Q: What chemical problem does this site pose?

A: The target, a Coenzyme Q-binding protein COQ10 START domain-containing protein from a Verrucomicrobiales bacterium, presents a greasy patch of helix, strand and loop with a few charges around it. A binder has to cover those nonpolar side chains while accommodating the charges and exposed backbone. All structures and binding outcomes here are computed, not measured.

Q: The target sequence is: MFPAKYTHRTCLNASPEEVYKWHENPLALRKLTPEKDSVEIIKPAALQEGSVAHLRIPLLGCCLYVDWLAKLENVKPNKEFSDLQLSGPFRVWKHRHVFASVRHNKCEMRDEIEFIVPGGRIVHSVIYPFVLNRMKRVFKHRHKVLIDEFGEVQPEFLIEDTQKN

The starting minibinder, 66 residues long, is: MSEEEFEKAVGLIVKVLREEYGFSDDLIDKVVEKMRKNRDDDEDLALFFMGVVTNDDFKDKLKRVR

How do they meet?

A: The binder's third helix lies between the target's loop around Leu59 and its helix around Ile127, with the other binder helices touching on either side.

Q: What do L12A, K34T and N38R do together?

A: They are predicted to impair binding greatly. Binder Ala12 only grazes target Ile122 and Val123, where leucine made firm contact. Thr34 settles against target Leu60, but Arg38 lacks the hydrogen bond that Asn38 made to that residue's backbone. Losing it may matter, though this trial cannot apportion blame.

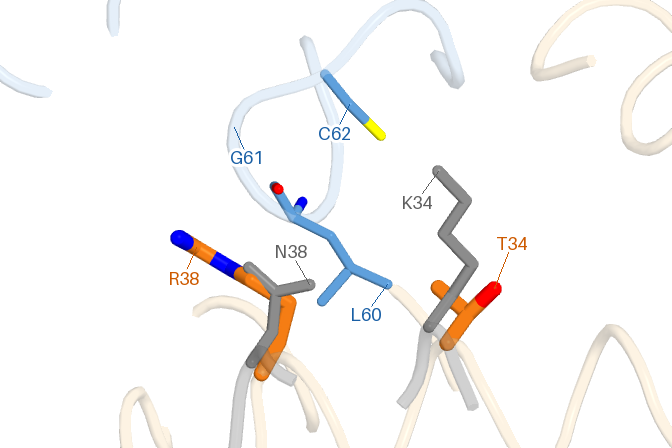
N38R and K34T near target Leu60, Gly61 and Cys62, with old side chains gray, new ones orange and target residues blue. These views use one predicted model apiece and draw its polar contacts as dashes; the text goes by what most predictions agree on, which may be fewer bonds.

Q: What about T54P, in the third helix?

A: It is inferior to the start by the score. Binder Thr54 rested against target Pro118, whereas proline keeps no lasting contact. Lacking a backbone NH, it may also distort the helix end.

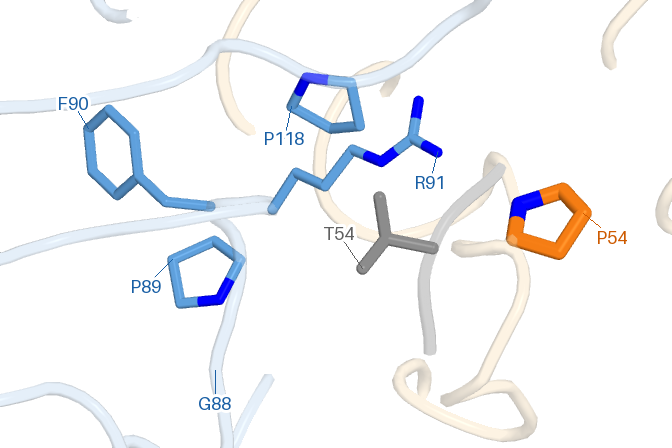
T54P beside target Gly88 to Arg91 and Pro118.

Q: And L47A?

A: The variant is much less likely to bind, by the model, and cannot be placed reliably. Binder Leu47 nestled among target Ile57, Leu59 and Pro89, and a methyl group probably leaves that hydrophobic space unfilled.

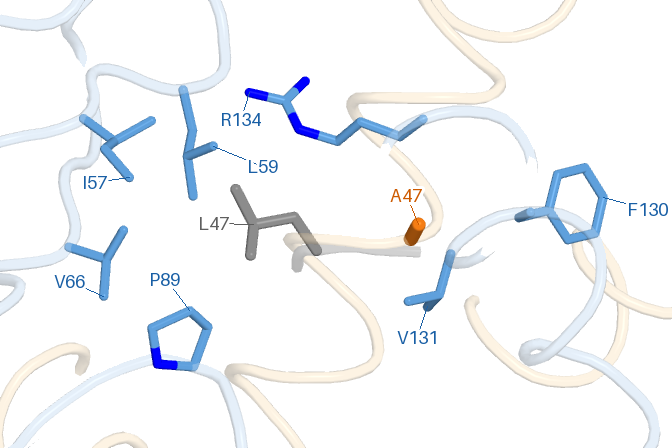
L47A with target Ile57, Leu59, Val66 and Pro89 among the residues drawn.

Q: How does K34N fare?

A: It is expected to reduce affinity sharply, leaving no trustworthy binding arrangement. Binder Lys34 only brushed target Leu60 and Cys62, so contacts do not explain the size of the loss. Asparagine's poor helix propensity might contribute.

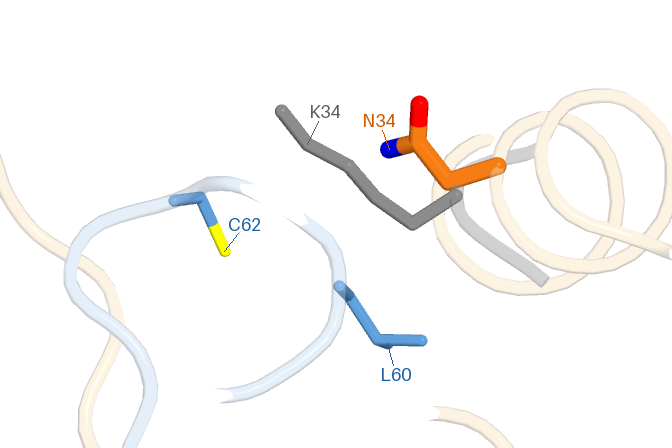
K34N laid onto the earlier pose, near target Leu60 and Cys62.

Q: What happens with M1F?

A: This mutation is predicted to be very harmful. Binder Phe1 keeps methionine's contacts with target Val126 and Phe130 and adds Ile127, while binder Glu5 leaves Val126. The contacts give no clear cause, although a rigid ring may fit less easily than a flexible chain.

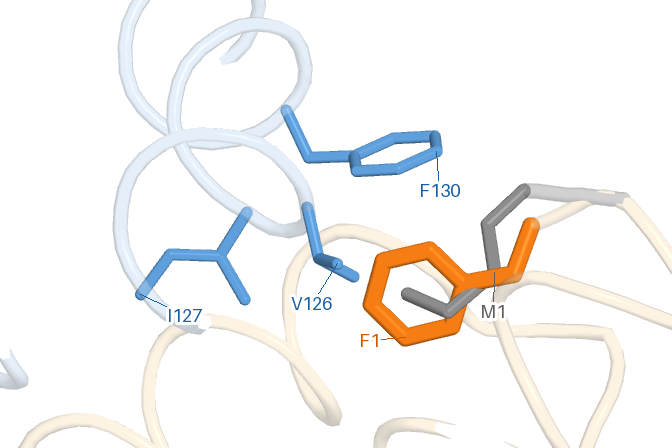
M1F beside target Val126, Ile127 and Phe130.

Q: And D26E, in the second helix?

A: It is predicted to be harmless, with no gain either, so the start remains the running best. Neither acid at binder position 26 holds a contact with the target, and the charge is unchanged.

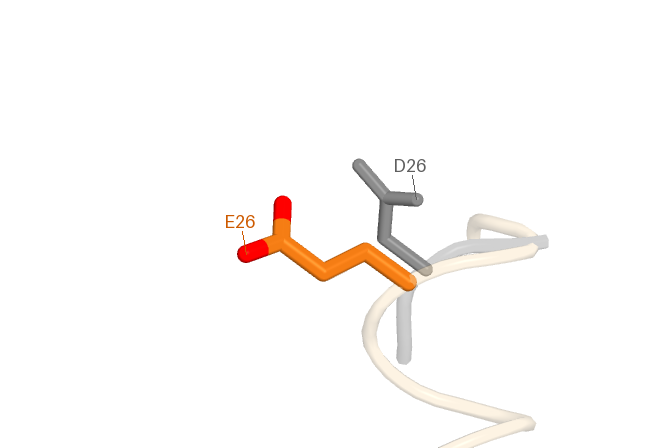
D26E, with no target residue near enough to draw.

Q: What of E43S, L45R, F49Y and F58H?

A: Together they are far inferior by the score, and the model finds no dependable placement. Binder Glu43 had a salt bridge with target Arg137, Leu45 skimmed Leu60, Phe49 met Ile127, and Phe58 covered Leu59, Leu64 and Val66. Removing the acid while making three nonpolar positions more polar plausibly suits this surface badly.

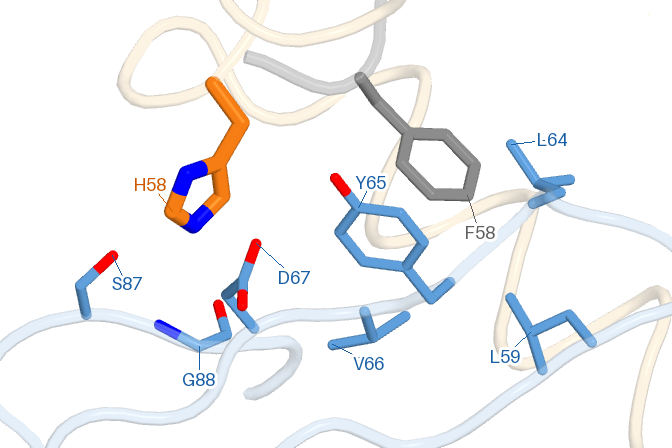
F58H laid onto the earlier pose, near target Leu59, Leu64 and Val66.

Q: What does F49W do?

A: It is predicted to impair binding. Binder Trp49 extends beyond target Ile127 to Val123 and Val126, but binder Met1 and Glu5 lose Val126, and Leu12 loses Val123. The larger ring seems to displace its own neighbors.

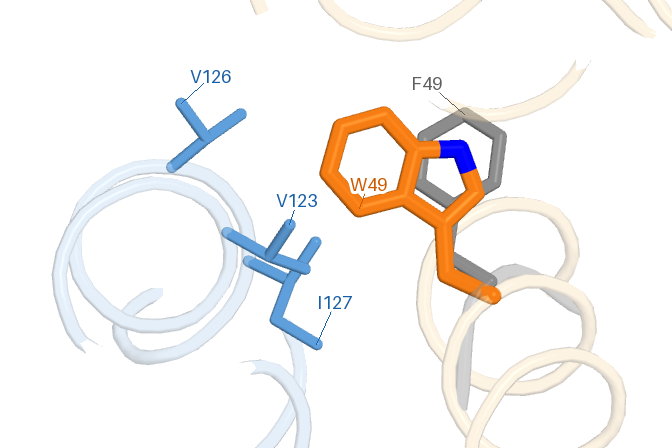
F49W against target Val123, Val126 and Ile127.

Q: How about A9V, A46G, F48L and F49L?

A: Binding becomes far less likely, by the model, which cannot dock the variant with confidence. Binder Ala9 lay at the edge of target Val126, Ala46 and Phe49 touched Ile127, and Phe48 covered Leu59, Leu60 and Leu64. Smaller side chains and a helix-loosening glycine could undermine the third helix, but no mutation is isolated.

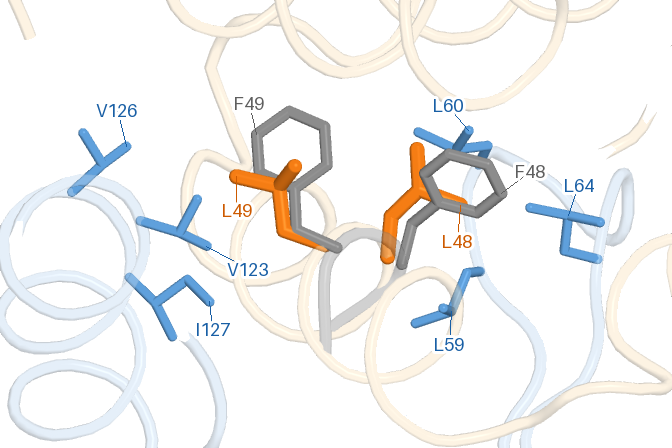
F48L and F49L with target Leu59, Leu60, Leu64, Val123, Val126 and Ile127.

Q: What does L12A do alone?

A: It is predicted to improve binding and becomes the running best. Binder Ala12 gives up target Ile122 and scarcely reaches Val123, while Ala9 now rests on Val126. Less bulk may let the first helix seat better. The first trial's loss therefore probably involved K34T, N38R or their combination with L12A.

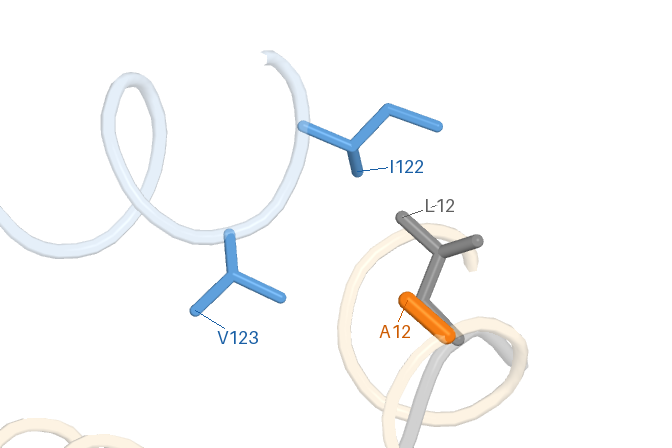
L12A near target Ile122 and Val123.

Q: With Ala12 kept, what about K34R, T54V, N55I and F58L?

A: The set is expected to reduce affinity severely, and its position on the target is uncertain. Binder Lys34 and Asn55 had only glancing contacts, with target Leu60 and Asp67 respectively. Thr54, however, hydrogen-bonded to the backbone of target Pro89, which valine's side chain cannot do, and Phe58 lay on Leu59 and Val66. Either substitution could contribute.

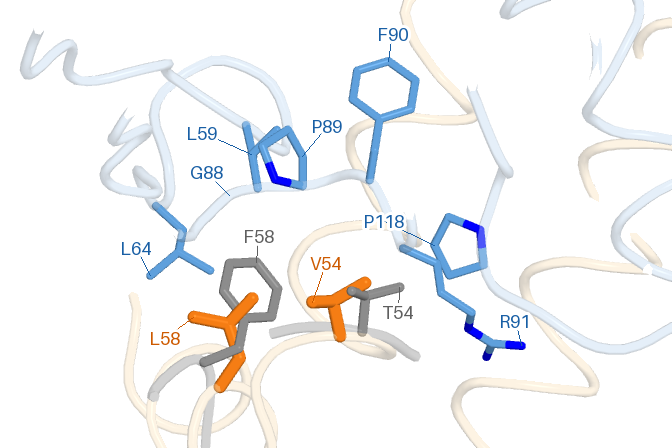
T54V and F58L with target Leu59, Leu64, Gly88 to Arg91 and Pro118.

Q: And D44N, G51T and K61Q?

A: These are predicted to be helpful, and all three join the running best. Binder Asn44 keeps the hydrogen bond to target Leu60's backbone and adds one to Pro58's; unlike aspartate, an amide can donate as well as accept. Thr51 reaches target Leu59 and Val66, where glycine had no stable contact. Gln61 gives up the salt bridge to target Asp67 but keeps the bond to Tyr65's backbone. Individual credit is unknown.

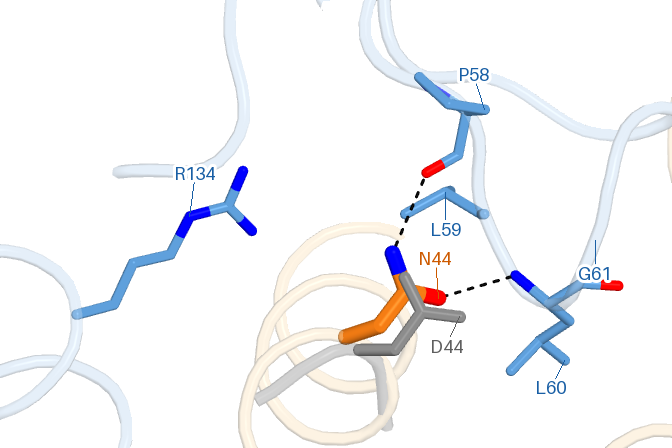
D44N beside target Pro58 to Gly61 and Arg134.

Q: What about A9V by itself?

A: It is predicted to leave binding about the same and is not kept. Binder Ala9 sat against target Val126, while valine lightly touches Val123, Val126 and Ile127, apparently an even trade.

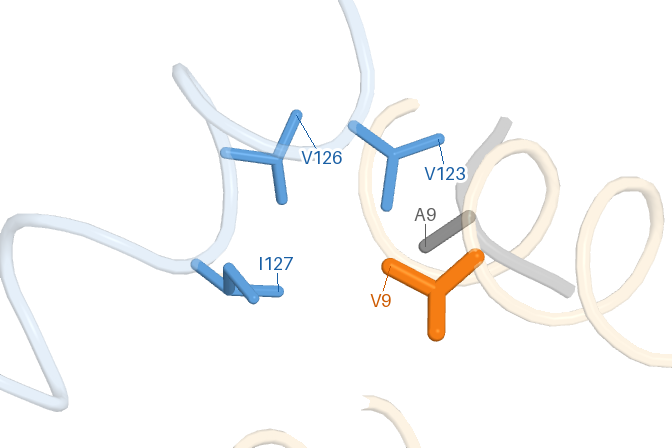
A9V near target Val123, Val126 and Ile127.

Q: And A9V together with L17M, D42P and V53E?

A: This combination is superior by the score and becomes the running best. Binder Val9 again skims the target helix, and Met17, like leucine, stays off the interface. Pro42 retains contact with target Phe130, and Glu53 with Pro118 and Gly119, while binder Lys8 gains target Ile122. Proline may steady the start of the third helix and removes a charge beside an aromatic ring, but the contacts do not single out a cause.

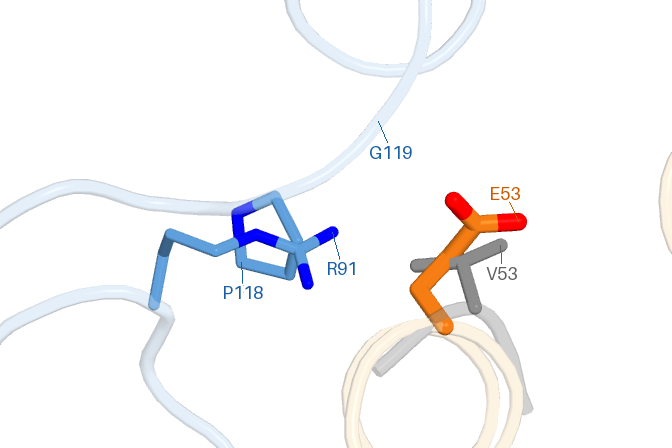
V53E near target Arg91, Pro118 and Gly119.

Q: What does Q61M do to that design?

A: It is expected to reduce affinity. Binder Met61 touches target Leu64 and Tyr65 but loses the hydrogen bond to Tyr65's backbone. Both lysine and glutamine made that bond, suggesting it is worth more than extra nonpolar contact.

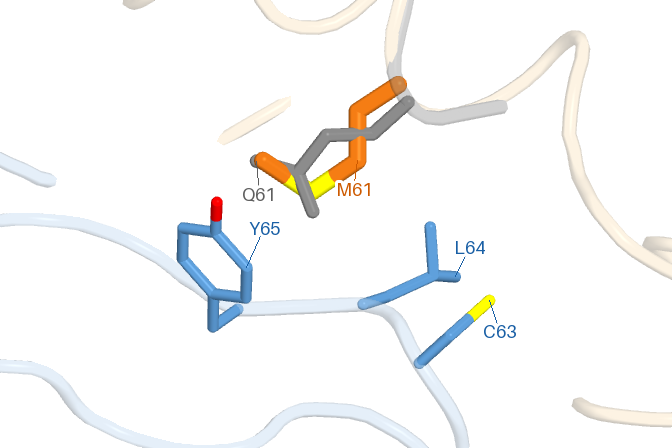
Q61M beside target Cys63, Leu64 and Tyr65.

Q: How do M35A, N38H, E43D and F48Y fare?

A: They make the design less likely to bind, by the model. Binder Ala35 still just reaches target Leu60, and His38 preserves the bond to its backbone. The shorter Asp43 keeps the salt bridge to target Arg137 but loses a hydrogen bond to Asn133, and Tyr48 lets go of Leu59. Those losses are possible causes.

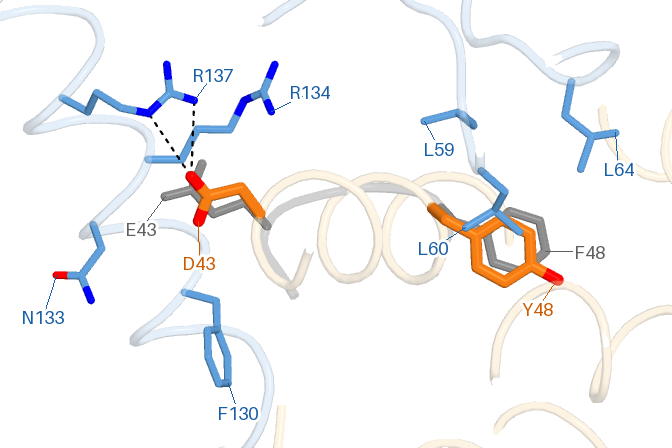
E43D and F48Y with target Leu59, Leu60, Asn133, Arg134 and Arg137 among the residues drawn.

Q: What about K8Y, T51V and N55W?

A: The three are predicted to be harmful together. Binder Tyr8 trades target Ile122 for Val123, and Val51 adds Pro89 to threonine's contacts. Trp55 lies against target Val66 and Asp67 but forfeits asparagine's hydrogen bond to the Gly88 backbone. Added nonpolar surface may again fail to repay a lost bond.

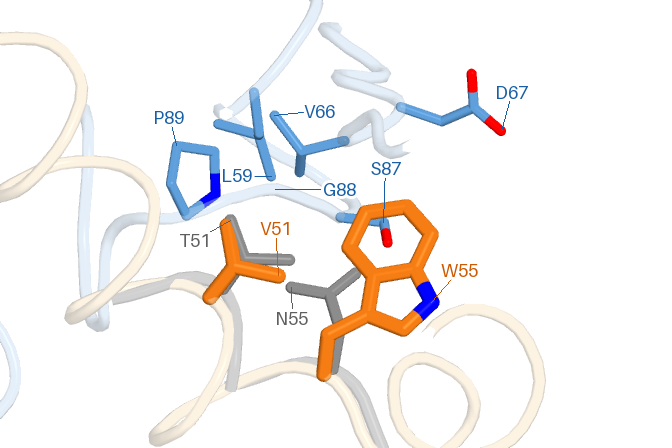
N55W and T51V with target Leu59, Val66, Asp67 and Ser87 to Pro89.

Q: And V9E, E43F, A46P and F48A?

A: They are predicted to impair binding heavily. The binder shifts, with Glu9 pairing with target Arg134 and Phe43 meeting Asp37 and Val138 in place of the Arg137 salt bridge. Pro46 moves from target Ile127 to Val131 and Arg134, while Ala48 still touches Leu59 and Leu60. A proline inside the helix and the lost ring may both destabilize the fit.

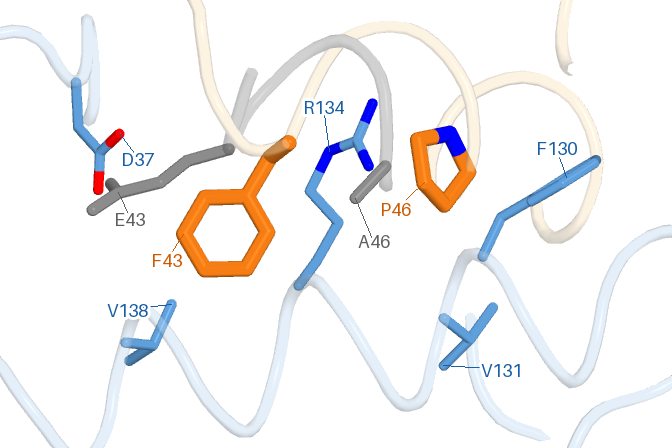
E43F and A46P, with the old binder laid onto the new pose, near target Asp37, Phe130, Val131, Arg134 and Val138.

Q: What do V9M, E43T, A46W and E53Q do?

A: The result is far inferior by the score. Binder Met9 reaches target Val126 and Phe130, and Trp46 spreads from Ile127 to Phe130, Val131 and Arg134. Thr43 hydrogen-bonds to target Arg134 but loses the Arg137 salt bridge, and Gln53 loses Gly119. Binder Met1, Glu5 and Lys8 all lose contacts with the target helix, which suggests crowding.

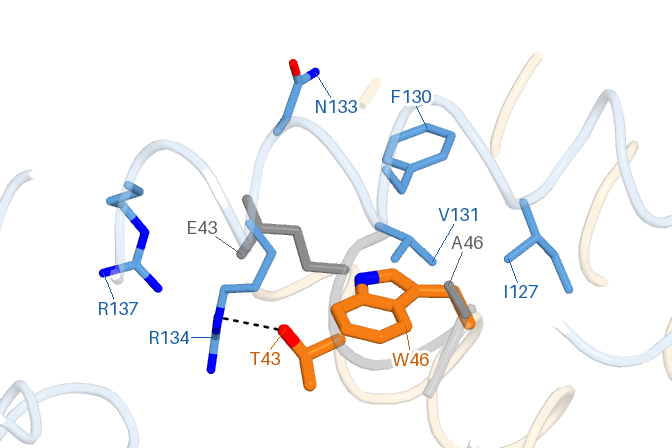
A46W and E43T with target Ile127, Phe130, Val131, Asn133, Arg134 and Arg137.

Q: Which design is best overall?

A: The one carrying A9V, L12A, L17M, D42P, D44N, G51T, V53E and K61Q. It is far superior to the start by the score, and its predicted interface is confident.

Its sequence is: MSEEEFEKVVGAIVKVMREEYGFSDDLIDKVVEKMRKNRDDPENLALFFMTVETNDDFKDQLKRVR

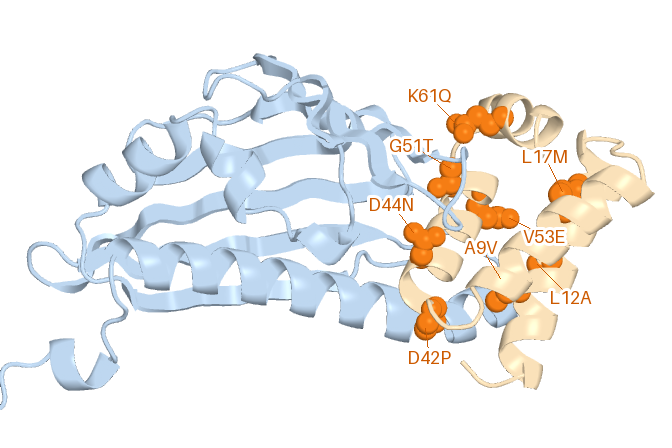
The final complex, target pale blue and binder pale orange, with side chains that differ from the start as orange spheres.

Q: What does this target want from a binder?

A: The predictions favor a hydrophobic third helix, with binder Leu47 among target Ile57, Leu59, Val66 and Pro89, flanked by Phe48, Phe49 and Met50, and with Phe58 covering target Leu59 and Leu64. They favor small residues at binder positions 12 and 46, a flexible Met1, and Lys34 left in place.

Around that core, they favor polar side chains that bond to target backbone: binder Asn38 and Asn44 at the Leu60 loop, Thr54 and Asn55 at the Gly88 loop, and Gln61 at Tyr65. Binder Glu43 supplies an acid for target Arg137. Support for many of these choices comes only from contacts and grouped mutations.

They disfavor shrinking Leu47, putting proline at binder position 54, crowding the target helix with larger aromatic rings, and trading hydrogen bonds to the backbone for more nonpolar contact.